The target is the outer membrane protein v-related protein from Ralstonia solanacearum.

Target sequence: MGSTAHASTGSDETASDWSVAIGPSVYVTPKYPGARTSFVFPWVDQEIEYKHRFFSKGTDFLGAYLANDDTWQVGGNFQLDPTWRHASDDARLAGLGNVNATVRAKAFAQYTVSFLTLSTDAEQDILGNRQGLIVNGDAYVSAPVGRWLFSLGAGLSWVNGQYMRTFFGVDEVQSARSGLPVFATGAGVRDRHLNAIVTCKLDDHWTANGSVTIARLHGHAADSPITQRRQQTTAMASVTYRFR

Starting binder sequence: DLDFDDFELEDEDDLDAFLRYPFMIVVNQYRVDYDGERYRVFVVYAWDREDDEPVYLYYLWNDYPVLIYRAPGDREISSRDEIERFADYLLRRA

A model of the two together, with the target as the first chain:
Amino acid sequence: MGSTAHASTGSDETASDWSVAIGPSVYVTPKYPGARTSFVFPWVDQEIEYKHRFFSKGTDFLGAYLANDDTWQVGGNFQLDPTWRHASDDARLAGLGNVNATVRAKAFAQYTVSFLTLSTDAEQDILGNRQGLIVNGDAYVSAPVGRWLFSLGAGLSWVNGQYMRTFFGVDEVQSARSGLPVFATGAGVRDRHLNAIVTCKLDDHWTANGSVTIARLHGHAADSPITQRRQQTTAMASVTYRFR
Amino acid sequence: DLDFDDFELEDEDDLDAFLRYPFMIVVNQYRVDYDGERYRVFVVYAWDREDDEPVYLYYLWNDYPVLIYRAPGDREISSRDEIERFADYLLRRA
């Protein structure tokens, strides 16, 4: 029981039930899936958790855990997906039409044993923006050194036919307007990727975070005439202040 | 059955820790909820270059500051019951 018979009373719920961290972040990401050029995207890194059951984190919001213990994190959330592709943003996109940012419904599961975490999630466009379904599978190894935590991972992303057609397909009308060849496509593995993640506890309140994901497009995504570069790299950095 | 009196708070800075423990592996992880705080505890088996022996390092991540406890190489926390007793021990000492 340690110091507390109070663990059985519940008189300590309100302020101690919240965990809140917030701070500026920046993302660097390809302008669209398959782009040669990148976009710098400022954001607010945030981590809010209530009773270890409900959460909001980064671009994920209105989240809940079904399991949140030593071994398993299982749950769901909504996710802002800012991915877009506008025909006016690049001459090569002229005639392809626009794909707007969306919100996704996400389900996830993580399993941790020893140094290894296995992670999977499914992310479905729910605003009707034709961005389809993404399913990710990842394996991570993690090790702390002093106040630093390092994680290195590898994984795959699979996408359904709607995603693949939207971002990598060229139909007859698009071909006529863009000059790109017709490209019929369907569901499949979009990419293989590696992740590196670092966290450093700067002091009692401030934490610095960084990550890099290096992905290589596969199959239909790699072969699409829309694809200008098969290597797709995303990076993020943030510094957050934890209250309490 | 584990006696935590041999666990010592580690005070090495980051560079000295890296040099002192050149070989390490995370052998277990726990999430310990206690008094409204969640600790992500890493159980690390490491080689102590200074003392030329194996040790355990117990990282309490999400605490302020990060707490690292060094224990002899035969003092492995290997069950949920043991990590809860360790958490109780630490709270009594705080």

All structures and binding effects here are predictions, obtained by evaluating modelled interfaces, and none has been measured.

## Round 1: Positions 31 and 40

What happens when the binder takes R31→H in its first strand and R40→S in its second?

The pair ranks worse than the starting design and is dropped. H31 keeps the backbone hydrogen bond to target D70 but loses arginine's packing against target D70 and Q73. S40 gives up faint contact with target S142 and L149. A long, positive side chain may suit the acidic D70 better than histidine does.

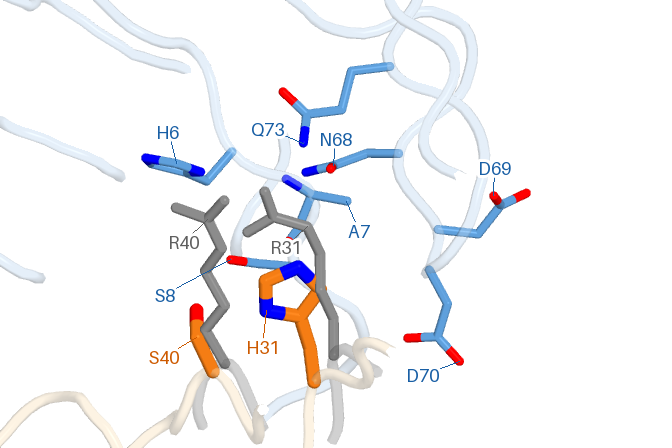
R31→H and R40→S are shown with target N68, D70 and Q73, with old side chains in gray, new ones in orange and target residues in blue. Each close-up shows one of several predicted models, with close polar atoms joined by dashes; the discussion ignores those that don't recur across predictions.

## Round 2: Positions 38 and 91

How does the binder fare with R38→E in the second strand and L91→M in the second helix?

The predicted effect is negative, so the starting design stays. R38 hydrogen-bonds to target N68, including its backbone, while E38 retains only the contact with target H52. Glutamate cannot donate hydrogen bonds as arginine does, which may explain the loss. Neither residue at binder position 91 holds a contact with the target.

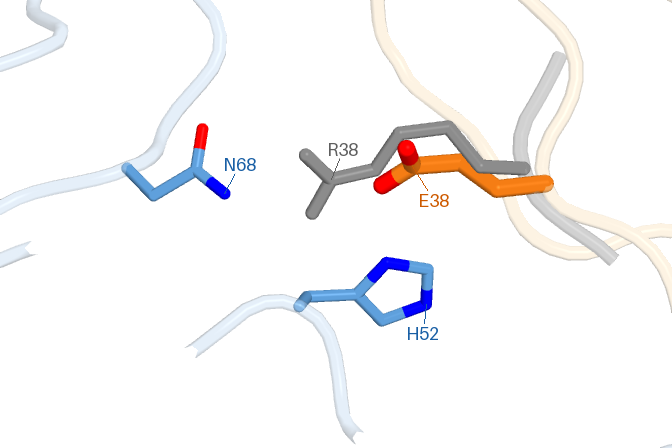
R38→E is shown with target H52 and N68.

## Round 3: Positions 33 and 42

What follows from D33→E in the first strand and F42→A in the second?

The design is far less likely to bind, by the model, and is discarded. It cannot be placed reliably on the target, so its contacts are unknown. Beforehand, binder D33 makes no lasting contact, whereas F42 rests against target P144 and L149. Removing a large ring from that hydrophobic patch is the likelier cause.

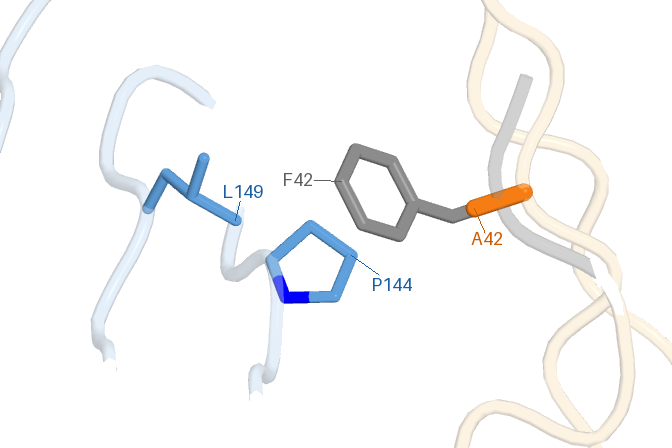
F42→A is shown with target P144 and L149.

## Round 4: Positions 33 and 40

What do the strand substitutions D33→S and R40→K do?

The ranking is essentially unchanged, and the starting design remains. Binder position 33 stays clear of the target, and K40 loses only arginine's light touch on target S142 and L149. Both positions seem peripheral, which points toward their partners, R31→H and F42→A, in rounds 1 and 3.

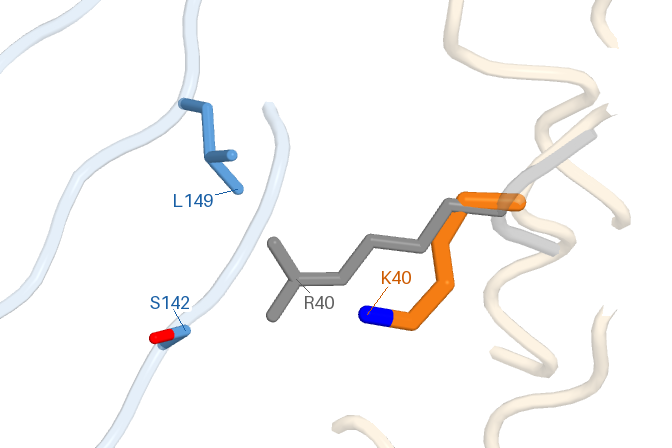
R40→K is shown with target S142 and L149.

## Round 5: Positions 9 and 65

What is the effect of L9→D in a loop and P65→E in the fourth strand?

The pair is computed to be favorable, and both enter the best design so far. D9, like L9, makes no lasting target contact, but E65 now grazes target K201. Elsewhere, binder E12 gains target R147 and binder F18 gains target W148 and F150, while a few other contacts fade. An acid near lysine may help, as may removing proline from a strand, but the direct contacts explain little.

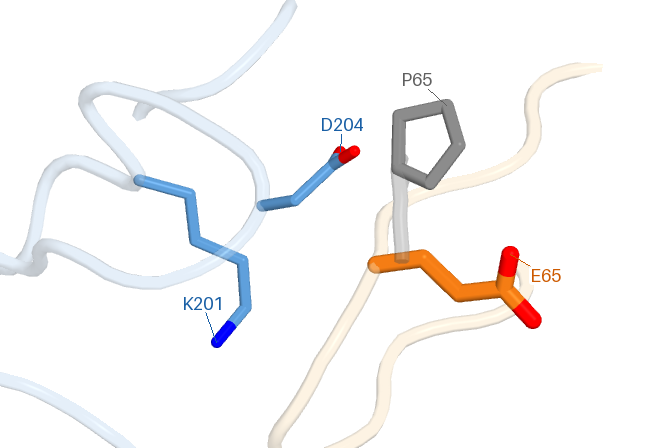
P65→E is shown with target K201 and D204.

## Round 6: Positions 17 and 29

How do A17→S in the first helix and Q29→N in the first strand affect the design?

It ranks worse, and neither is kept. S17 skims target V145 and G146 just as alanine does. N29 still meets target T112 but loses glutamine's hydrogen bond to the backbone of target S114, perhaps because it is shorter. Binder I25 and V26 gain contacts around target F115, apparently without making up the difference.

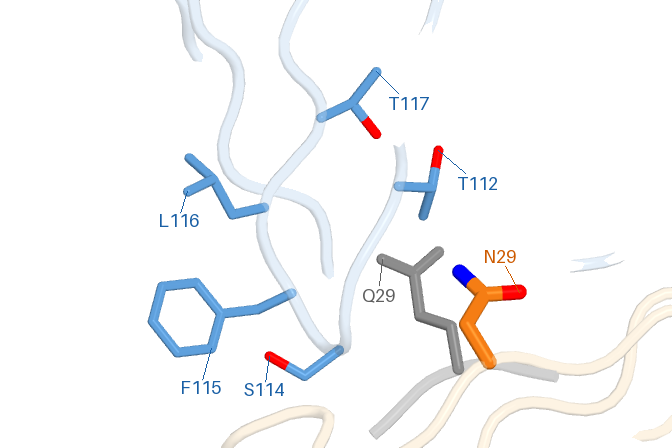
Q29→N is shown with target T112, S114 and F115.

## Round 7: Positions 26 and 59

What comes of placing V26→L in the first strand and Y59→L in the third?

The model makes binding less likely, so both are set aside. L26 keeps target F115 and trades A143 for S114, S142 and P144. L59 still touches target P144 and G146, but loses V145 and tyrosine's hydrogen bond to the G146 backbone. Leucine has neither a ring nor a hydroxyl, and that loss may outweigh the wider reach at binder position 26.

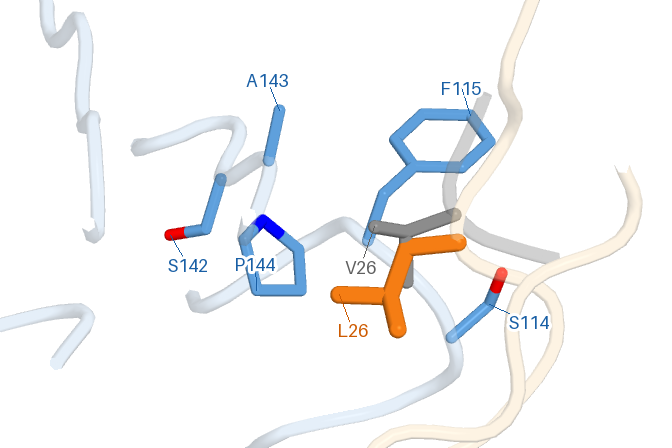
V26→L is shown with target S114, F115, S142, A143 and P144.

## Round 8: Positions 18 and 64

Where do F18→L in the first helix and Y64→Q in a loop leave the design?

They are computed to be unfavorable and are not retained. F18 spans target V145, W148 and F150, while L18 reaches only V145, suggesting that this aromatic patch suits a ring. Q64 preserves tyrosine's contacts with target R242 and R244 and adds a hydrogen bond to the R244 backbone, so the visible loss is mainly at binder position 18.

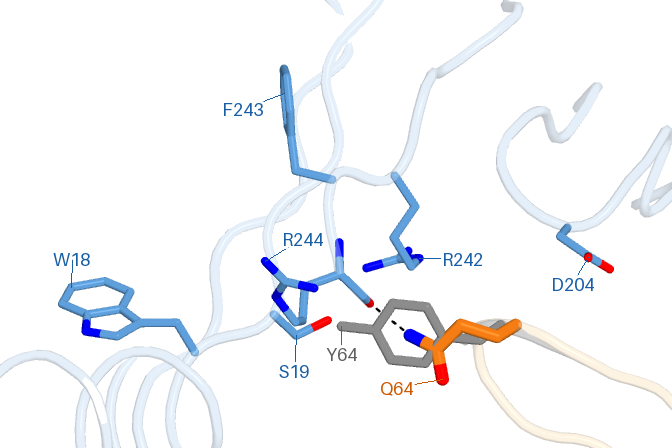
Y64→Q is shown with target D204, R242 and R244.

## Round 9: Positions 18 and 68

What if the binder carries F18→W in the first helix and I68→F in the fourth strand?

The predicted effect is negative, and the best design so far stands. W18 on the binder holds target V145 and F150 but misses W148. F68 loses isoleucine's contact with target G146. Both side chains grow yet touch less, so shape may matter more here than bulk.

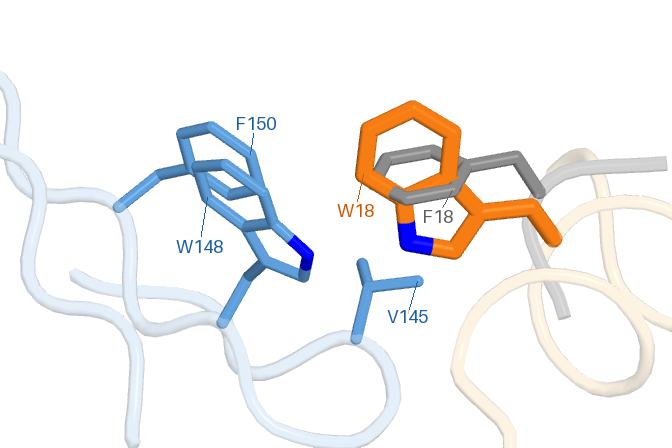
F18→W is shown with target V145, W148 and F150.

## Round 10: Positions 28 and 64

What results from N28→R in the first strand and Y64→F in a loop?

The design ranks about level with the best design so far, which stays in place. R28, like asparagine, only brushes target S114. F64 keeps target R242 and R244 and adds D204 and F243. Aromatic rings can lie against arginine side chains, and here the hydroxyl appears dispensable.

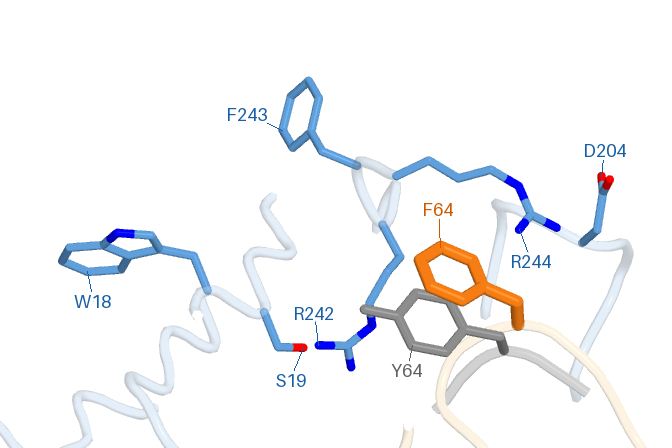
Y64→F is shown with target D204, R242, F243 and R244.

## Round 11: Positions 42 and 64

How does F42→Y in the second strand work out alongside Y64→A in a loop?

This combination ranks worse and is left behind. Y42 meets target P144 and L149 as phenylalanine does. A64 replaces tyrosine's packing against target R242 and R244 with glancing contacts nearby. The missing ring is a plausible cause, although an added hydroxyl in the hydrophobic patch could also carry a cost.

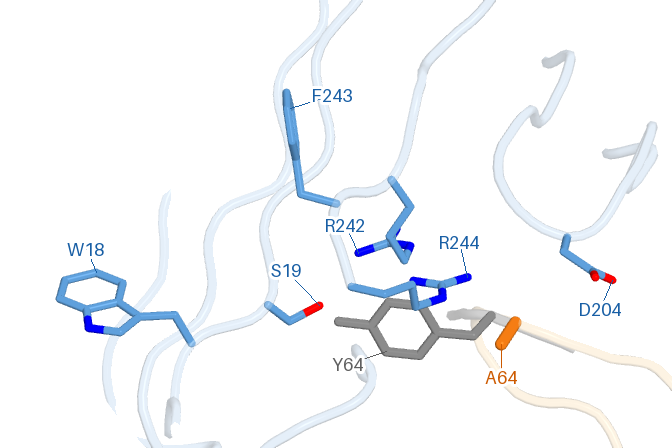
Y64→A is shown with target D204, R242 and R244.

## Round 12: Positions 37 and 61

What does the model make of E37→R in the second strand and W61→Q in the third?

Predicted binding becomes less likely, and neither is adopted. W61 lies against target P144, R147, W148, L149 and K201, a surface that the smaller, polar Q61 only skims. Binder E37 lightly touches target H52, whereas R37 brings a positive charge close to target R244. Lost packing and charge repulsion could both contribute.

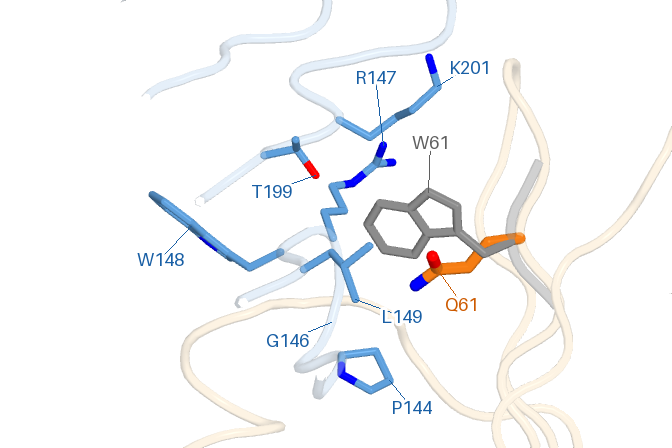
W61→Q is shown with target P144, R147, W148, L149 and K201.

## Round 13: Positions 86 and 94

What changes with F86→M in the second helix and A94→R at the binder's C-terminus?

The predicted effect is positive, and both are carried forward. Neither position holds a target contact before or after, so direct contacts do not explain the gain. Elsewhere, binder Q29 gains a hydrogen bond to the backbone of target F115, and the backbone of binder R31 bonds to target D70, while binder F18 loses target W148.

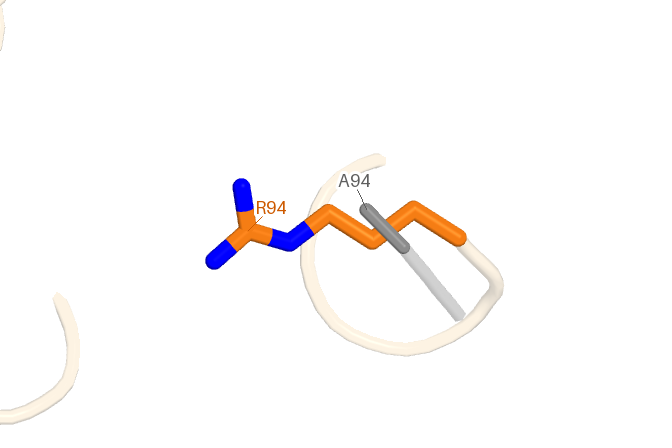
A94→R is shown, with no target residue close enough to be drawn.

## Round 14: Positions 12 and 14

How do the loop substitutions E12→L and D14→Y perform?

The design is more likely to bind, by the model, and becomes the best design so far. L12 loosens glutamate's contact with target R147. D14 forms a salt bridge with R147 and hydrogen-bonds to target W148. Y14 gives up the salt bridge but lies against target R147, C200 and L202, bonding to W148 through its own backbone and to the L202 backbone through its side chain. This longer, partly hydrophobic reach may be worth more than the charge pair.

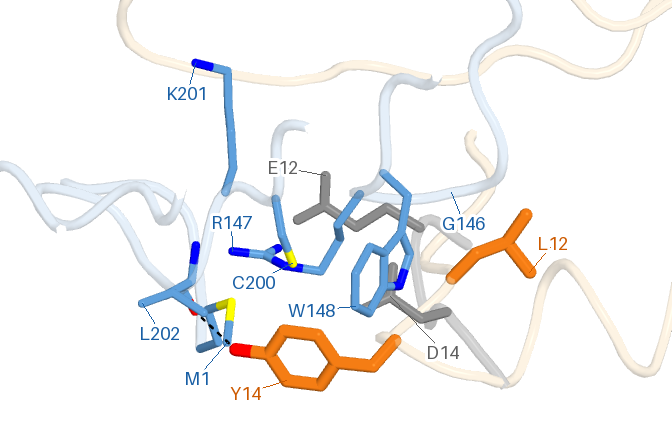
D14→Y and E12→L are shown with target R147, W148, C200 and L202.

## Round 15: Positions 14 and 59

What happens with Y14→F in a loop and Y59→F in the third strand?

Together they are computed to be unfavorable, so both tyrosines stay. F14 leaves target R147, C200 and L202 for V145, W148 and F150, while binder F18 loses V145 and W148. F59 keeps only target P144. The hydrogen bonds to the target backbone at L202 and G146 vanish, suggesting that the hydroxyls help position these rings.

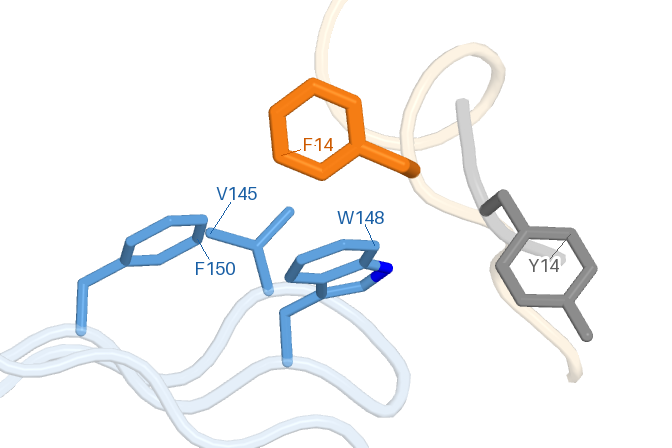
Y14→F is shown with target V145, W148 and F150, with the old binder laid onto the new pose.

## Round 16: Positions 12 and 64

How does the design respond to the loop substitutions L12→R and Y64→S?

It ranks worse, and the pair is dropped. Where L12 only brushes the target, R12 gains a salt bridge with target D204 and a backbone hydrogen bond with R147, but also sits near R147's positive charge. Binder Y14 loses its bonds to target W148 and L202. S64 loses tyrosine's hydrogen bond to target S19 and its packing against R242 and R244. Either substitution could be responsible.

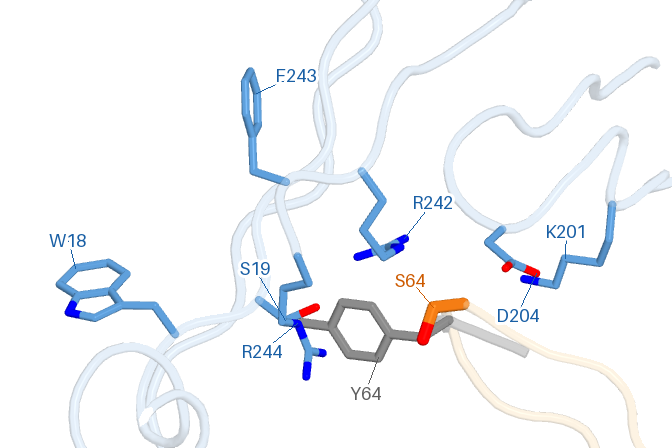
Y64→S is shown with target S19, R242 and R244.

## Round 17: Positions 59 and 61

What is the outcome of Y59→Q and W61→N, both in the third strand?

The predicted effect is strongly negative, and both are rejected. Q59 keeps target P144 and the hydrogen bond to the G146 backbone but loses V145. N61 retains none of tryptophan's contacts, and neighboring binder N62 loses its backbone bond to target K201. Polar amides seem unable to replace the broad surfaces of these rings.

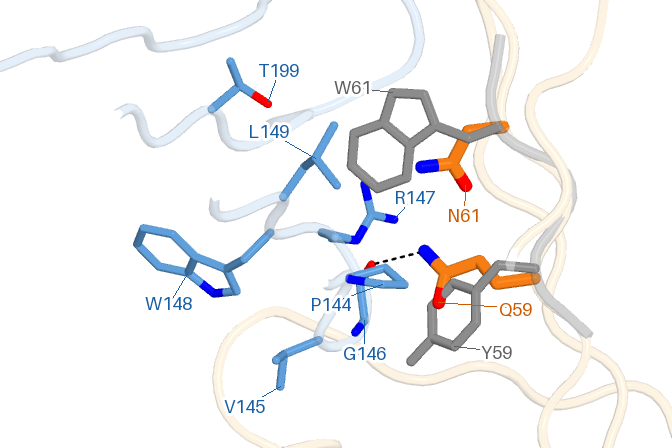
W61→N and Y59→Q are shown with target P144, V145, G146, W148 and L149.

## Round 18: Positions 14 and 61

What do Y14→W in a loop and W61→H in the third strand bring?

The design ranks far worse, so neither is kept. W14 engages target W148 but loses tyrosine's contacts with R147, C200 and L202. Of tryptophan's broad footprint, H61 keeps only target P144. Both positions remain aromatic, which suggests that ring size and hydrogen-bonding geometry also matter.

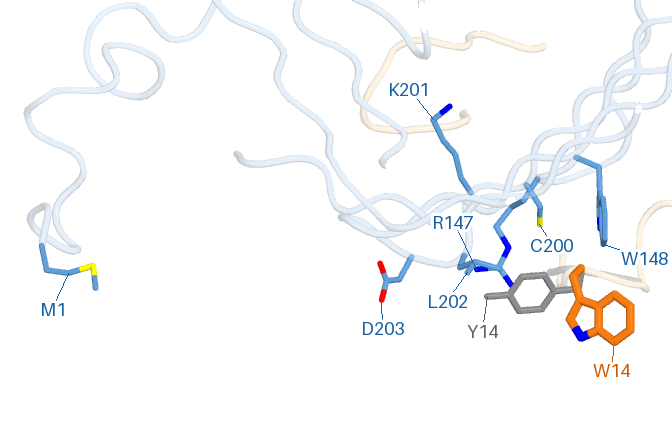
Y14→W is shown with target R147, W148, C200 and L202.

## What the predictions favor

The best design overall comes from round 14 and carries L9→D, E12→L, D14→Y, P65→E, F86→M and A94→R. It ranks far better than the start, and its predicted interface is confident.

Final binder sequence: DLDFDDFEDEDLDYLDAFLRYPFMIVVNQYRVDYDGERYRVFVVYAWDREDDEPVYLYYLWNDYEVLIYRAPGDREISSRDEIERMADYLLRRR

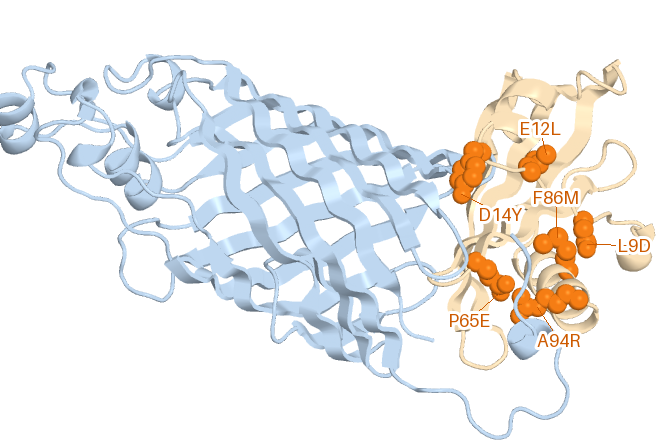
The whole final complex is shown, with the target in pale blue, the binder in pale orange and side chains that differ from the start as orange spheres.

Because substitutions come in pairs, each positional preference is an inference. The predictions chiefly favor aromatic coverage of the target from P144 to F150. On the binder, that means phenylalanine at 18 and 42, tryptophan at 61, and tyrosines at 14 and 59, which add hydrogen bonds to the target backbone at L202 and G146. Binder position 64 appears to suit either tyrosine or phenylalanine against target R242 and R244.

Around this core, the predictions favor long polar side chains on the binder: Q29 for the target backbone at S114 and F115, R31 for target D70, and R38 for target N68. They disfavor shrinking the core rings, enlarging binder positions 18 and 68, removing the hydroxyls at 14 and 59, and placing arginine near target R147 or R244.